Sequence edits to a minibinder for a Rotaria YEATS domain-containing protein

The target is a YEATS domain-containing protein from Rotaria.

Target sequence: MSTLTLESRTPIVIIKPILYGNTAKHFGSKRDSDGHTHKWTLYVRSFNNDDMSNYINRIQFRLHETYPNNIRVINQPPFEIEETGWGEFETQIIIFFSDPNEKPVIIYYHLKLFSNDPEVVSGKKPLVNEYYDELLNLIVIFQLP

Starting binder sequence: MSEIVEKVRRMLIEEGIIDEDDEELWEKFREIVERLEKYLGDEGIEKVMNILIEAAKKGLSVSLWVPVPRRR

Predicted starting complex, target first:
């Protein structure tokens, strides 16, 4: 009763700017035990350094099926995983929000290990591949008379 | 005004979400559609708007996170 006079159909947009991608660094040689050549870190971070745990419950990083326990779950910032490998593949970054009734967002991200930059190829500096995007939360409050 | 913006306005009016002469409420929805245009094509915008409309027809409040478009 008392809330019937409020904005009953007012739409609101909340914007959470993010950066996502990976770093990678060559070992300098091929590792004999598994043939891996690179160490890499896959991540999602806030563009404006806000506390992402206020709106994200967890992030799942889905790796290539050949990785043991290939779905990696991070429950609090920093949302990142560190691994080794030898090849590039498509990952899925699945963002689960604090409200469990909200549908997760899926980001398809292709892991980058290789570059034409001689300093990256030699392992003298890391590769960084990073995208900007915005998580958009649409909120509409509907109240019947 | 873009074609999708006009289509969404018609959808909202036809479903009774806004009145034809309520420019203030329409402006708020228009801002949402125009922001969505930065990230989604027309089909994606319609899908999101249909989710909002279906909730409104049931008298439910809704909060949803917009799908991130797949990069090429």
């Amino acid at each position: 009763m008392s809330t019937l006079t409020l904005e009953s159909r007012t739409p609101i947009v909340i914007i959470k700017p993010i950066l996502y991608g990976n770093t990678a660094k060559h070992f300098g040689s091929k590792r004999d035990s598994d043939g891996h050549t690179h160490k890499w870190t896959l991540y999602v971070r806030s563009f404006n350094n806000d506390d992402m745990s206020n709106y994200i419950n967890r992030i799942q990083f889905r790796l290539h099926e050949t990785y043991p326990n290939n779905i990696r779950v991070i429950n609090q910032p920093p949302f990142e995983i560190e691994e080794t490998g030898w090849g590039e593949f498509e990952t899925q970054i699945i963002i689960f929000f604090s409200d469990p009734n909200e549908k997760p967002v899926i980001i398809y991200y292709h892991l980058k290990l290789f570059s034409n930059d001689p300093e990256v190829v030699s392992g003298k500096k890391p590769l960084v591949n990073e995208y900007y995007d915005e998580l958009l939360n649409l909120i509409v409050i509907f109240q019947l008379p | 005004m873009s074609e999708i913006v006009e289509k969404v306005r018609r959808m909202l009016i036809e479903e009774g979400i806004i009145d034809e002469d309520d420019e203030e409420l329409w402006e708020k929805f228009r801002e949402i559609v125009e922001r969505l245009e930065k990230y989604l094509g027309d089909e994606g915008i319609e899908k999101v708007m249909n989710i909002l409309i279906e909730a409104a027809k049931k008298g439910l409040s809704v909060s949803l996170w917009v799908p991130v478009p797949r990069r090429r």

Every structure and effect described here comes from computational prediction rather than measurement.

1. V62F, S63G and V68A together are strongly disfavored by the calculation, so the starting binder stays. In that binder, Val62 pairs its backbone with target Val140, Ser63 hydrogen bonds to target Glu102 and Asn137, and Val68 rests against target Val105 and Ile107. The variant cannot be placed reliably. Losing the serine hydroxyl and loosening the strand with glycine may contribute, but the edits cannot be separated.

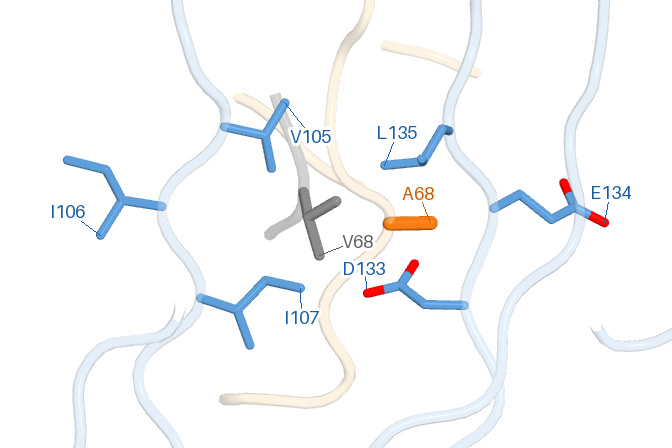
V68A near target Val105, Ile107 and Glu134, with the old side chain gray, the new one orange and target residues blue. Here and below, any dashes link polar atoms that lie close in one sampled model; a bond that most other predictions lack is treated as absent in the text.

2. R35E, L60E and R71N are predicted to improve binding greatly, and all carry forward. In the binder's second helix, Glu35 meets target Val13, whereas Arg35 lay against target Ile15 and Leu136. Loop position 60 still only grazes target Phe142. Asn71 merely brushes target Tyr132, giving up the arginine's hydrogen bonds and its salt bridge to target Asp133. The pose also shifts, bringing binder Lys28 and Phe29 from target Pro11 to Leu6. That new seating may matter, since the local contacts do not explain the gain.

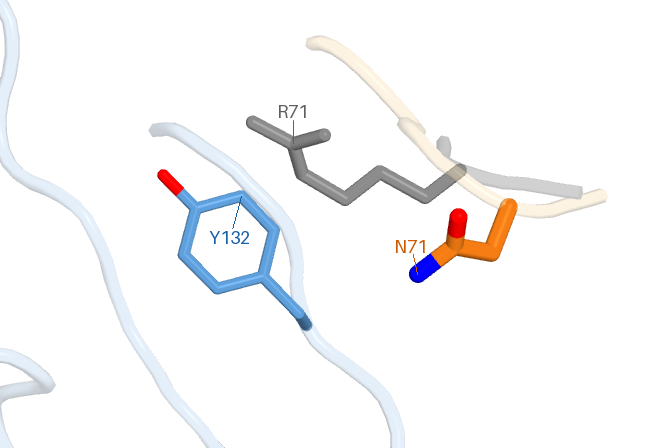
R71N beside target Tyr132, with the old binder laid onto the new pose.

3. With G59A, E60L and R70Y, the design is expected to be a much weaker binder and is dropped. Binder Gly59 and Glu60 hardly reach the target, but Arg70 lies along target Tyr132 and forms a salt bridge with target Glu134. Tyrosine cannot supply that charge, which is a possible cause, though no dependable pose emerges to check it.

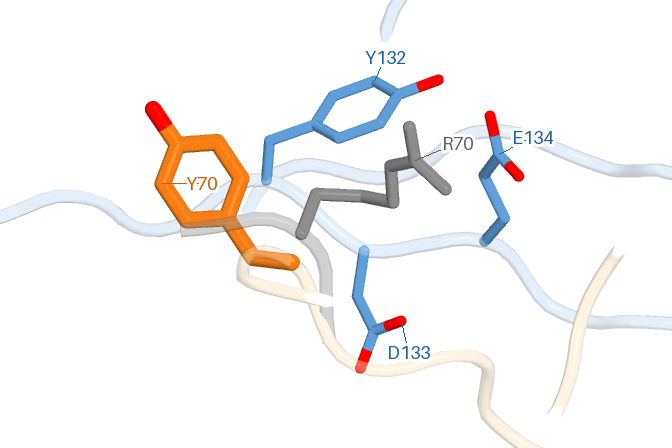
R70Y with target Tyr132, Asp133 and Glu134.

4. P69G is favored by the calculation and becomes part of the best design so far. In the binder's tail, Pro69 only skims target Asp133, while Gly69 makes a backbone hydrogen bond to it. Binder Val66 also settles against target Leu136, and Asn71 gains a hydrogen bond to target Tyr20. Proline restricts the backbone and lacks an amide hydrogen, so removing it probably lets the tail follow the target more closely.

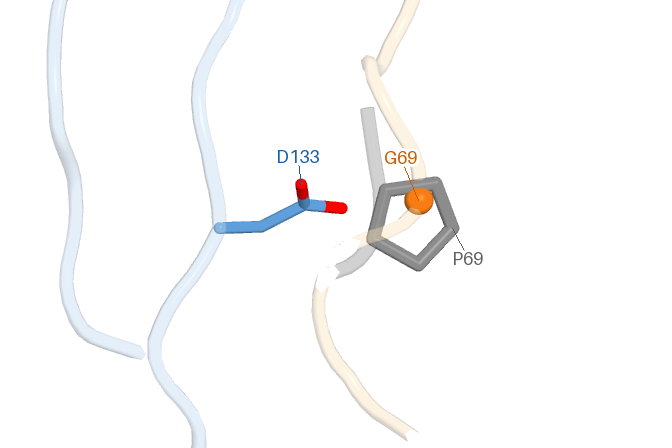
P69G next to target Asp133.

5. F29V, L52V and G69L are predicted to impair binding severely and are set aside. Before the edits, binder Phe29 touches target Leu6 and Phe142, Leu52 in the third helix touches target Leu138 and Val140, and Gly69 bonds to target Asp133. The variant's placement is too uncertain to read new contacts. Shrinking both helix residues at once could hollow out this hydrophobic patch.

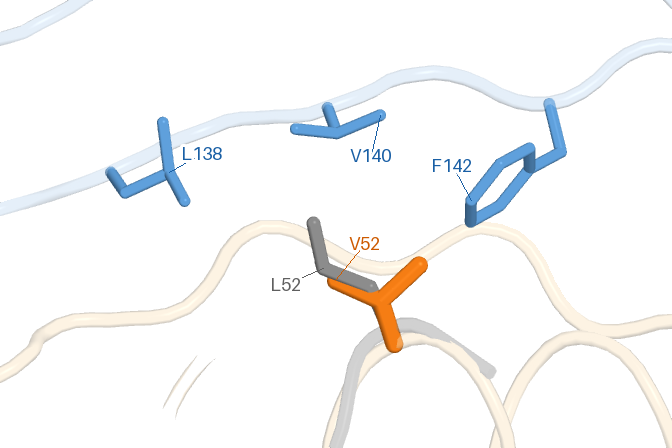
L52V near target Leu138, Val140 and Phe142, with the variant laid onto the earlier design's pose.

6. V66T leaves predicted binding essentially unchanged and is not adopted here. Like valine, binder Thr66 pairs its backbone with target Leu136 and leans on that residue. Both side chains are beta-branched and similar in size, so shape plausibly matters more than polarity at this strand position.

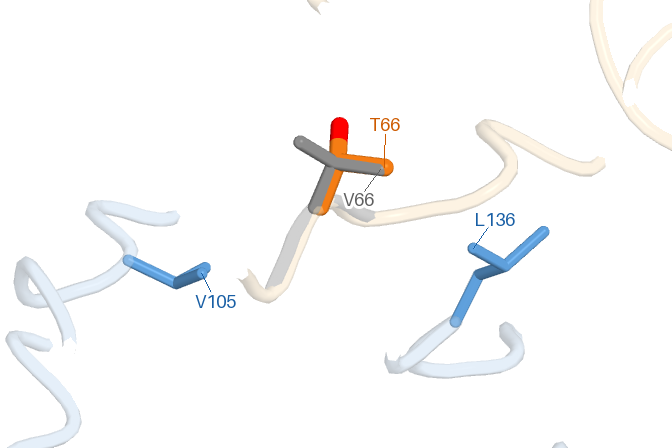
V66T with target Val105 and Leu136.

7. The calculation is indifferent to V62A, L64I and G69D, and the best design so far stands. Binder Ala62 and Ile64 lose side-chain contact with target Val140 and Leu138, respectively, but keep their backbone bonds, while binder Ile32 picks up Leu138. Asp69 retains the backbone bond to target Asp133 despite bringing a like charge close. The backbone pairing seems to tolerate some side-chain variation, although gains and losses may be cancelling.

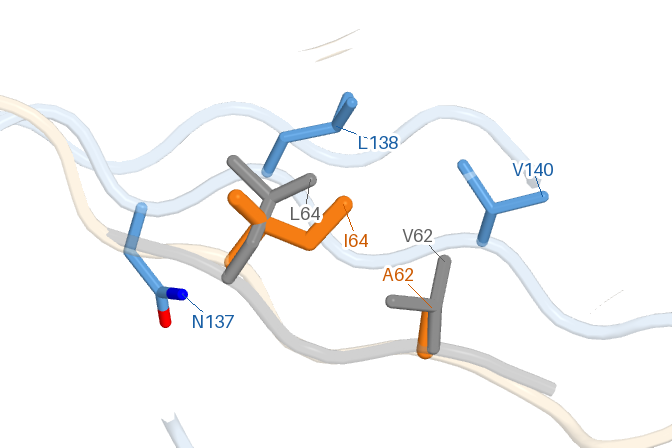
L64I and V62A along target Asn137, Leu138 and Val140.

8. I17Y is expected to give a weaker binder, so isoleucine stays. This binder loop residue trades contact with target Met1 for Leu4. Elsewhere, binder Phe29 loses target Leu6, and binder Ala55 loses target Phe142. The larger ring may disturb how the target's N-terminal segment lies against the helices.

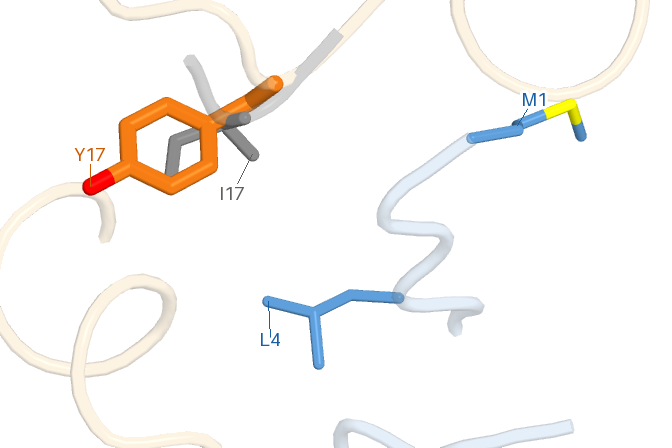
I17Y near target Met1 and Leu4.

9. L36M makes no real difference to predicted binding and is not kept. From the binder's second helix, methionine covers target Leu136 and Leu138 just as leucine does. Either hydrophobic side chain appears adequate for this patch.

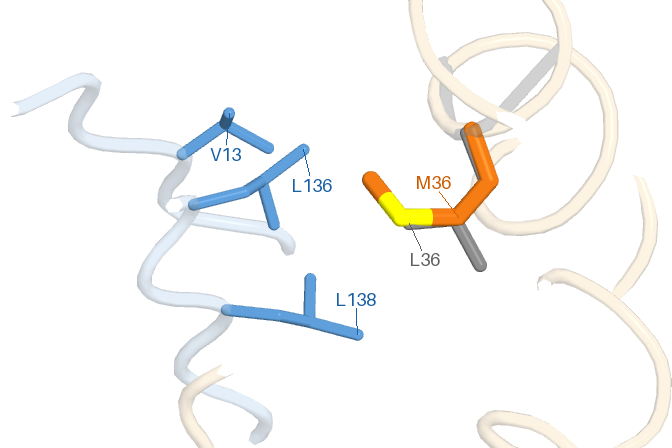
L36M facing target Val13, Leu136 and Leu138.

10. The combination of K28F, A56R and V68Y is heavily disfavored by the calculation and goes no further. Binder Phe28 leaves the lysine's partner, target Leu6, for Thr10, Val140 and Phe142. Arg56 keeps target Phe142 and adds a hydrogen bond to the backbone of target Gln143. Tyr68 still pairs with target Glu134 but loses target Leu136. Binder Leu25, Phe29 and Leu36 also lose hydrophobic contacts, suggesting that the added bulk displaces useful packing.

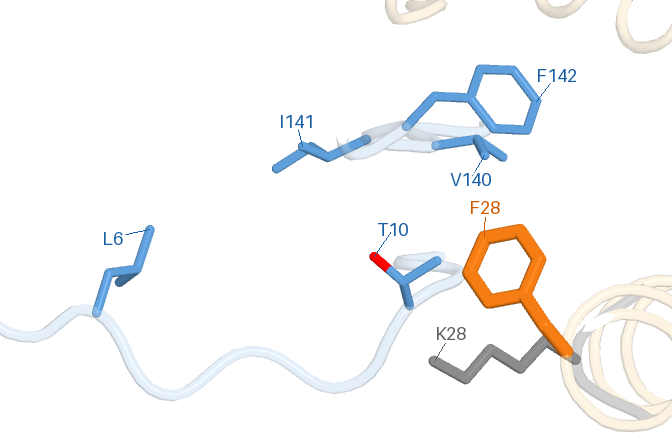
K28F among target Leu6, Thr10, Val140 and Phe142.

11. For E35Q, predicted binding is about the same, and glutamate stays. Binder Gln35 touches target Val13 as Glu35 does. Elsewhere, binder Glu31 gains target Pro11, while Leu36 and Val68 lose target Leu138 and Leu136, respectively. The negative charge at position 35 therefore seems unnecessary.

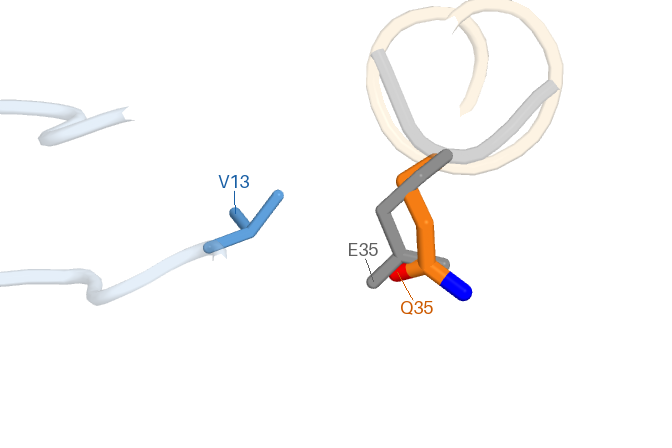
E35Q beside target Val13.

12. E60L, G69L and N71G are predicted to impair binding sharply, and none is retained. Binder position 60 remains peripheral. Leu69 keeps the backbone bond to target Asp133 and adds contact with target Tyr132, but Gly71 lacks the asparagine's hold on target Tyr20 and Tyr131. The unedited Arg70 also loses its packing and its salt bridge to target Glu134. A loosened tail is a likely explanation, whichever edit causes it.

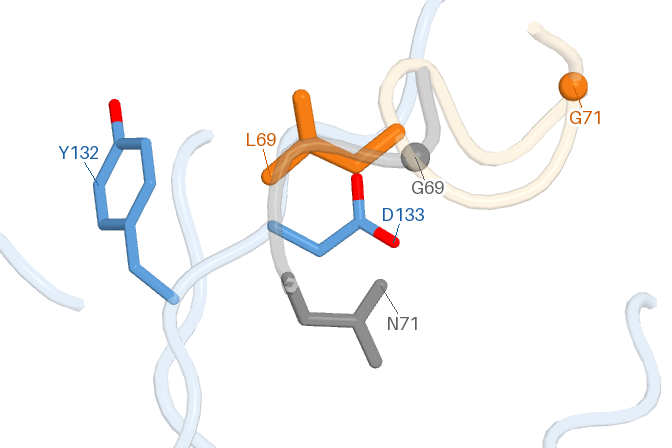
N71G and G69L near target Tyr132 and Asp133, with the old binder laid onto the new pose.

13. I17V, V62G and S63Y yield what is expected to be a far weaker binder, and they are discarded. Beforehand, binder Ile17 touches target Met1, Val62 pairs with and leans on target Val140, and Ser63 bonds to target Glu102 and Asn137. No trustworthy pose results. Glycine may destabilize the strand, and tyrosine may not fit the serine's polar site. Design 1 also alters both strand positions, so neither can be singled out.

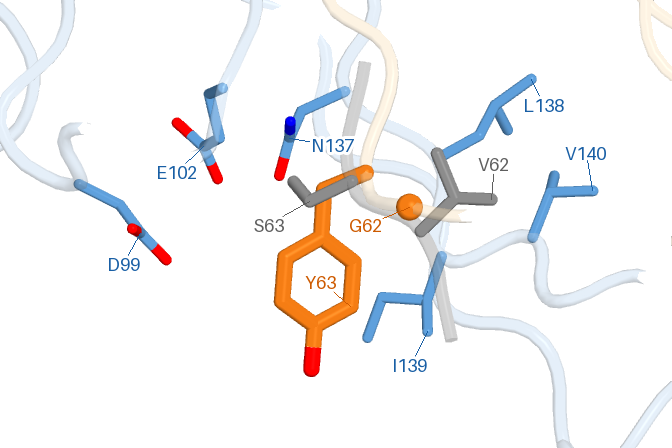
S63Y and V62G near target Glu102, Asn137 and Val140.

14. The calculation favors L52V, L64V and V66T, making this the best design so far. Binder Val52 touches target Val140 and Phe142, where leucine touched Leu138 and Val140. Val64 keeps its backbone bonds to target Asn137 and Leu138 but gives up side-chain contact with the latter, which binder Ile32 now reaches. Thr66 holds target Leu136 as before, and binder Leu25 moves from target Leu4 to Leu6. Valine's preference for strands and the repacking may both help. V66T is neutral alone, which points toward the other edits or the combination. L52V also appears in design 5, so the smaller side chain there is not necessarily harmful.

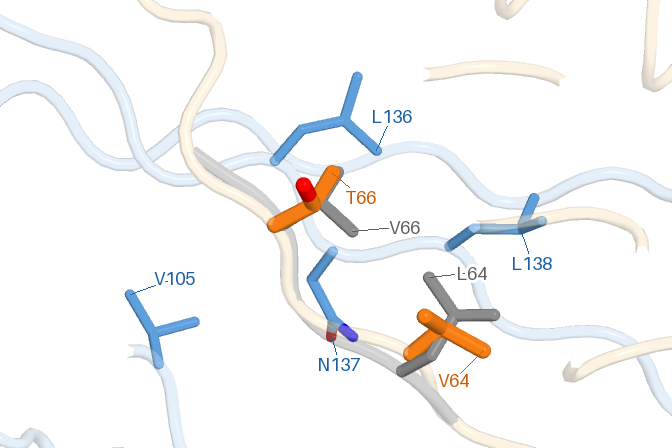
V66T and L64V along target Val105, Leu136, Asn137 and Leu138.

15. F29H, L40V and E60D are predicted to impair binding greatly and are left behind. Binder Phe29 sits against target Leu6 and Phe142, whereas Leu40 and Glu60 make only glancing contact with target Leu136 and Phe142, respectively. The variant has no credible pose. As in design 5, replacing the large nonpolar ring is a reasonable suspect, but it is never tested alone.

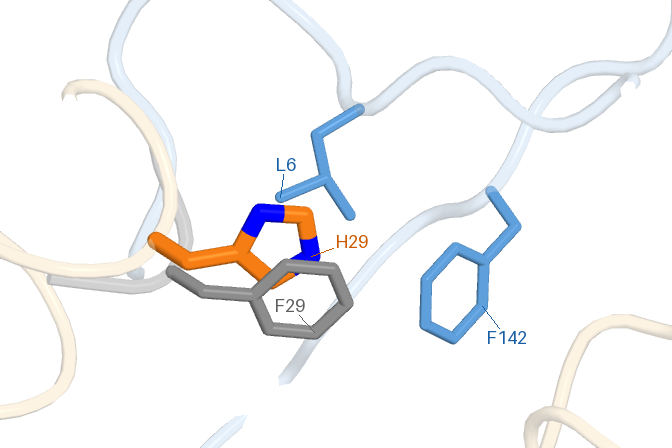
F29H near target Leu6 and Phe142, with the variant laid onto the earlier design's pose.

16. With V62L, V64L and P67W, the calculation strongly disfavors the design, and the edits are not taken up. Binder Trp67 extends the proline's contact with target Val105 to Ile107 and Asp133, hydrogen bonding to the latter, and Leu64 regains side-chain contact with target Leu138. However, Leu62 and Val52 lose their packing against target Val140, and Ser63 sits less snugly against target Glu102. The bulkier strand may fit worse, but the contacts do not fully explain so large a drop.

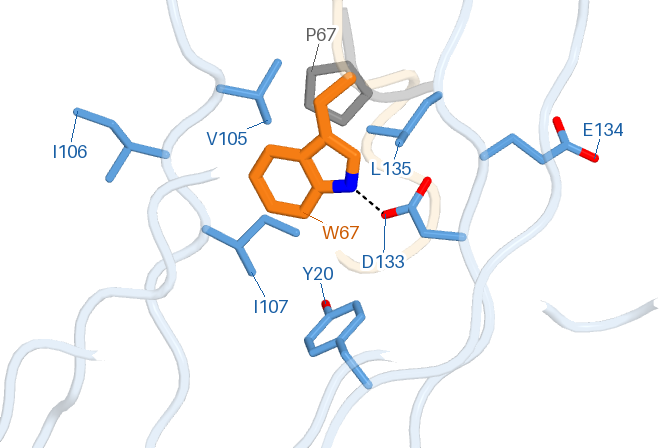
P67W near target Val105, Ile107 and Asp133.

The best design overall is design 14, carrying R35E, L52V, L60E, L64V, V66T, P69G and R71N. It is expected to be a much stronger binder than the starting sequence, and its interface is predicted with confidence.

Final binder sequence: MSEIVEKVRRMLIEEGIIDEDDEELWEKFREIVEELEKYLGDEGIEKVMNIVIEAAKKGESVSVWTPVGRNR

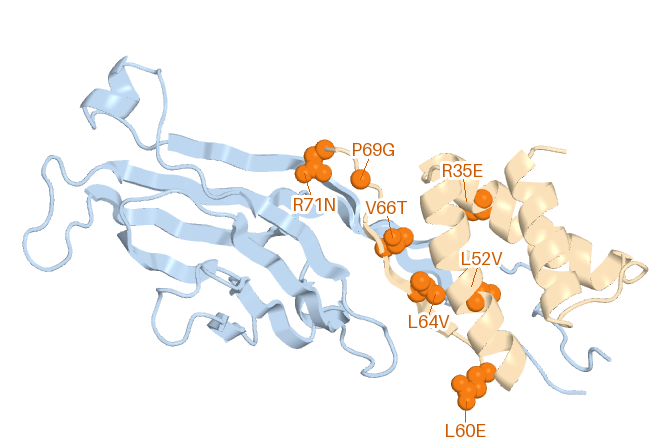
The final complex, with the target pale blue, the binder pale orange and side chains that differ from the start as orange spheres.

The predictions favor a binder that lays a strand alongside target Glu134 to Val140, with backbone hydrogen bonds from binder positions 62, 64, 66 and 68. Compact, beta-branched valine or threonine suits these positions. Between them, the small polar Ser63 bonds to target Glu102 and Asn137. Binder Trp65, which is never varied, lies among target Lys16, Tyr55, Phe97 and Leu135.

From the helices, the favored design supplies nonpolar cover for target Leu6, Leu136, Leu138, Val140 and Phe142, using Phe29, Ile32, Leu36, Tyr39, Val52 and Ala56. Methionine also serves at 36, and glutamate or glutamine at 35. In the tail, the predictions favor a non-proline residue such as glycine at 69 to bond with target Asp133, with Arg70 pairing with target Glu134 and Asn71 reaching target Tyr20.

The clearest things to avoid are proline at binder position 69 and tyrosine at 17, each compared in a single edit. Combinations are also disfavored when they replace Phe29, Ser63 or Arg70, put glycine at 62 or 71, or introduce large aromatics at 28, 62, 67 or 68, although the individual share of each edit is unknown.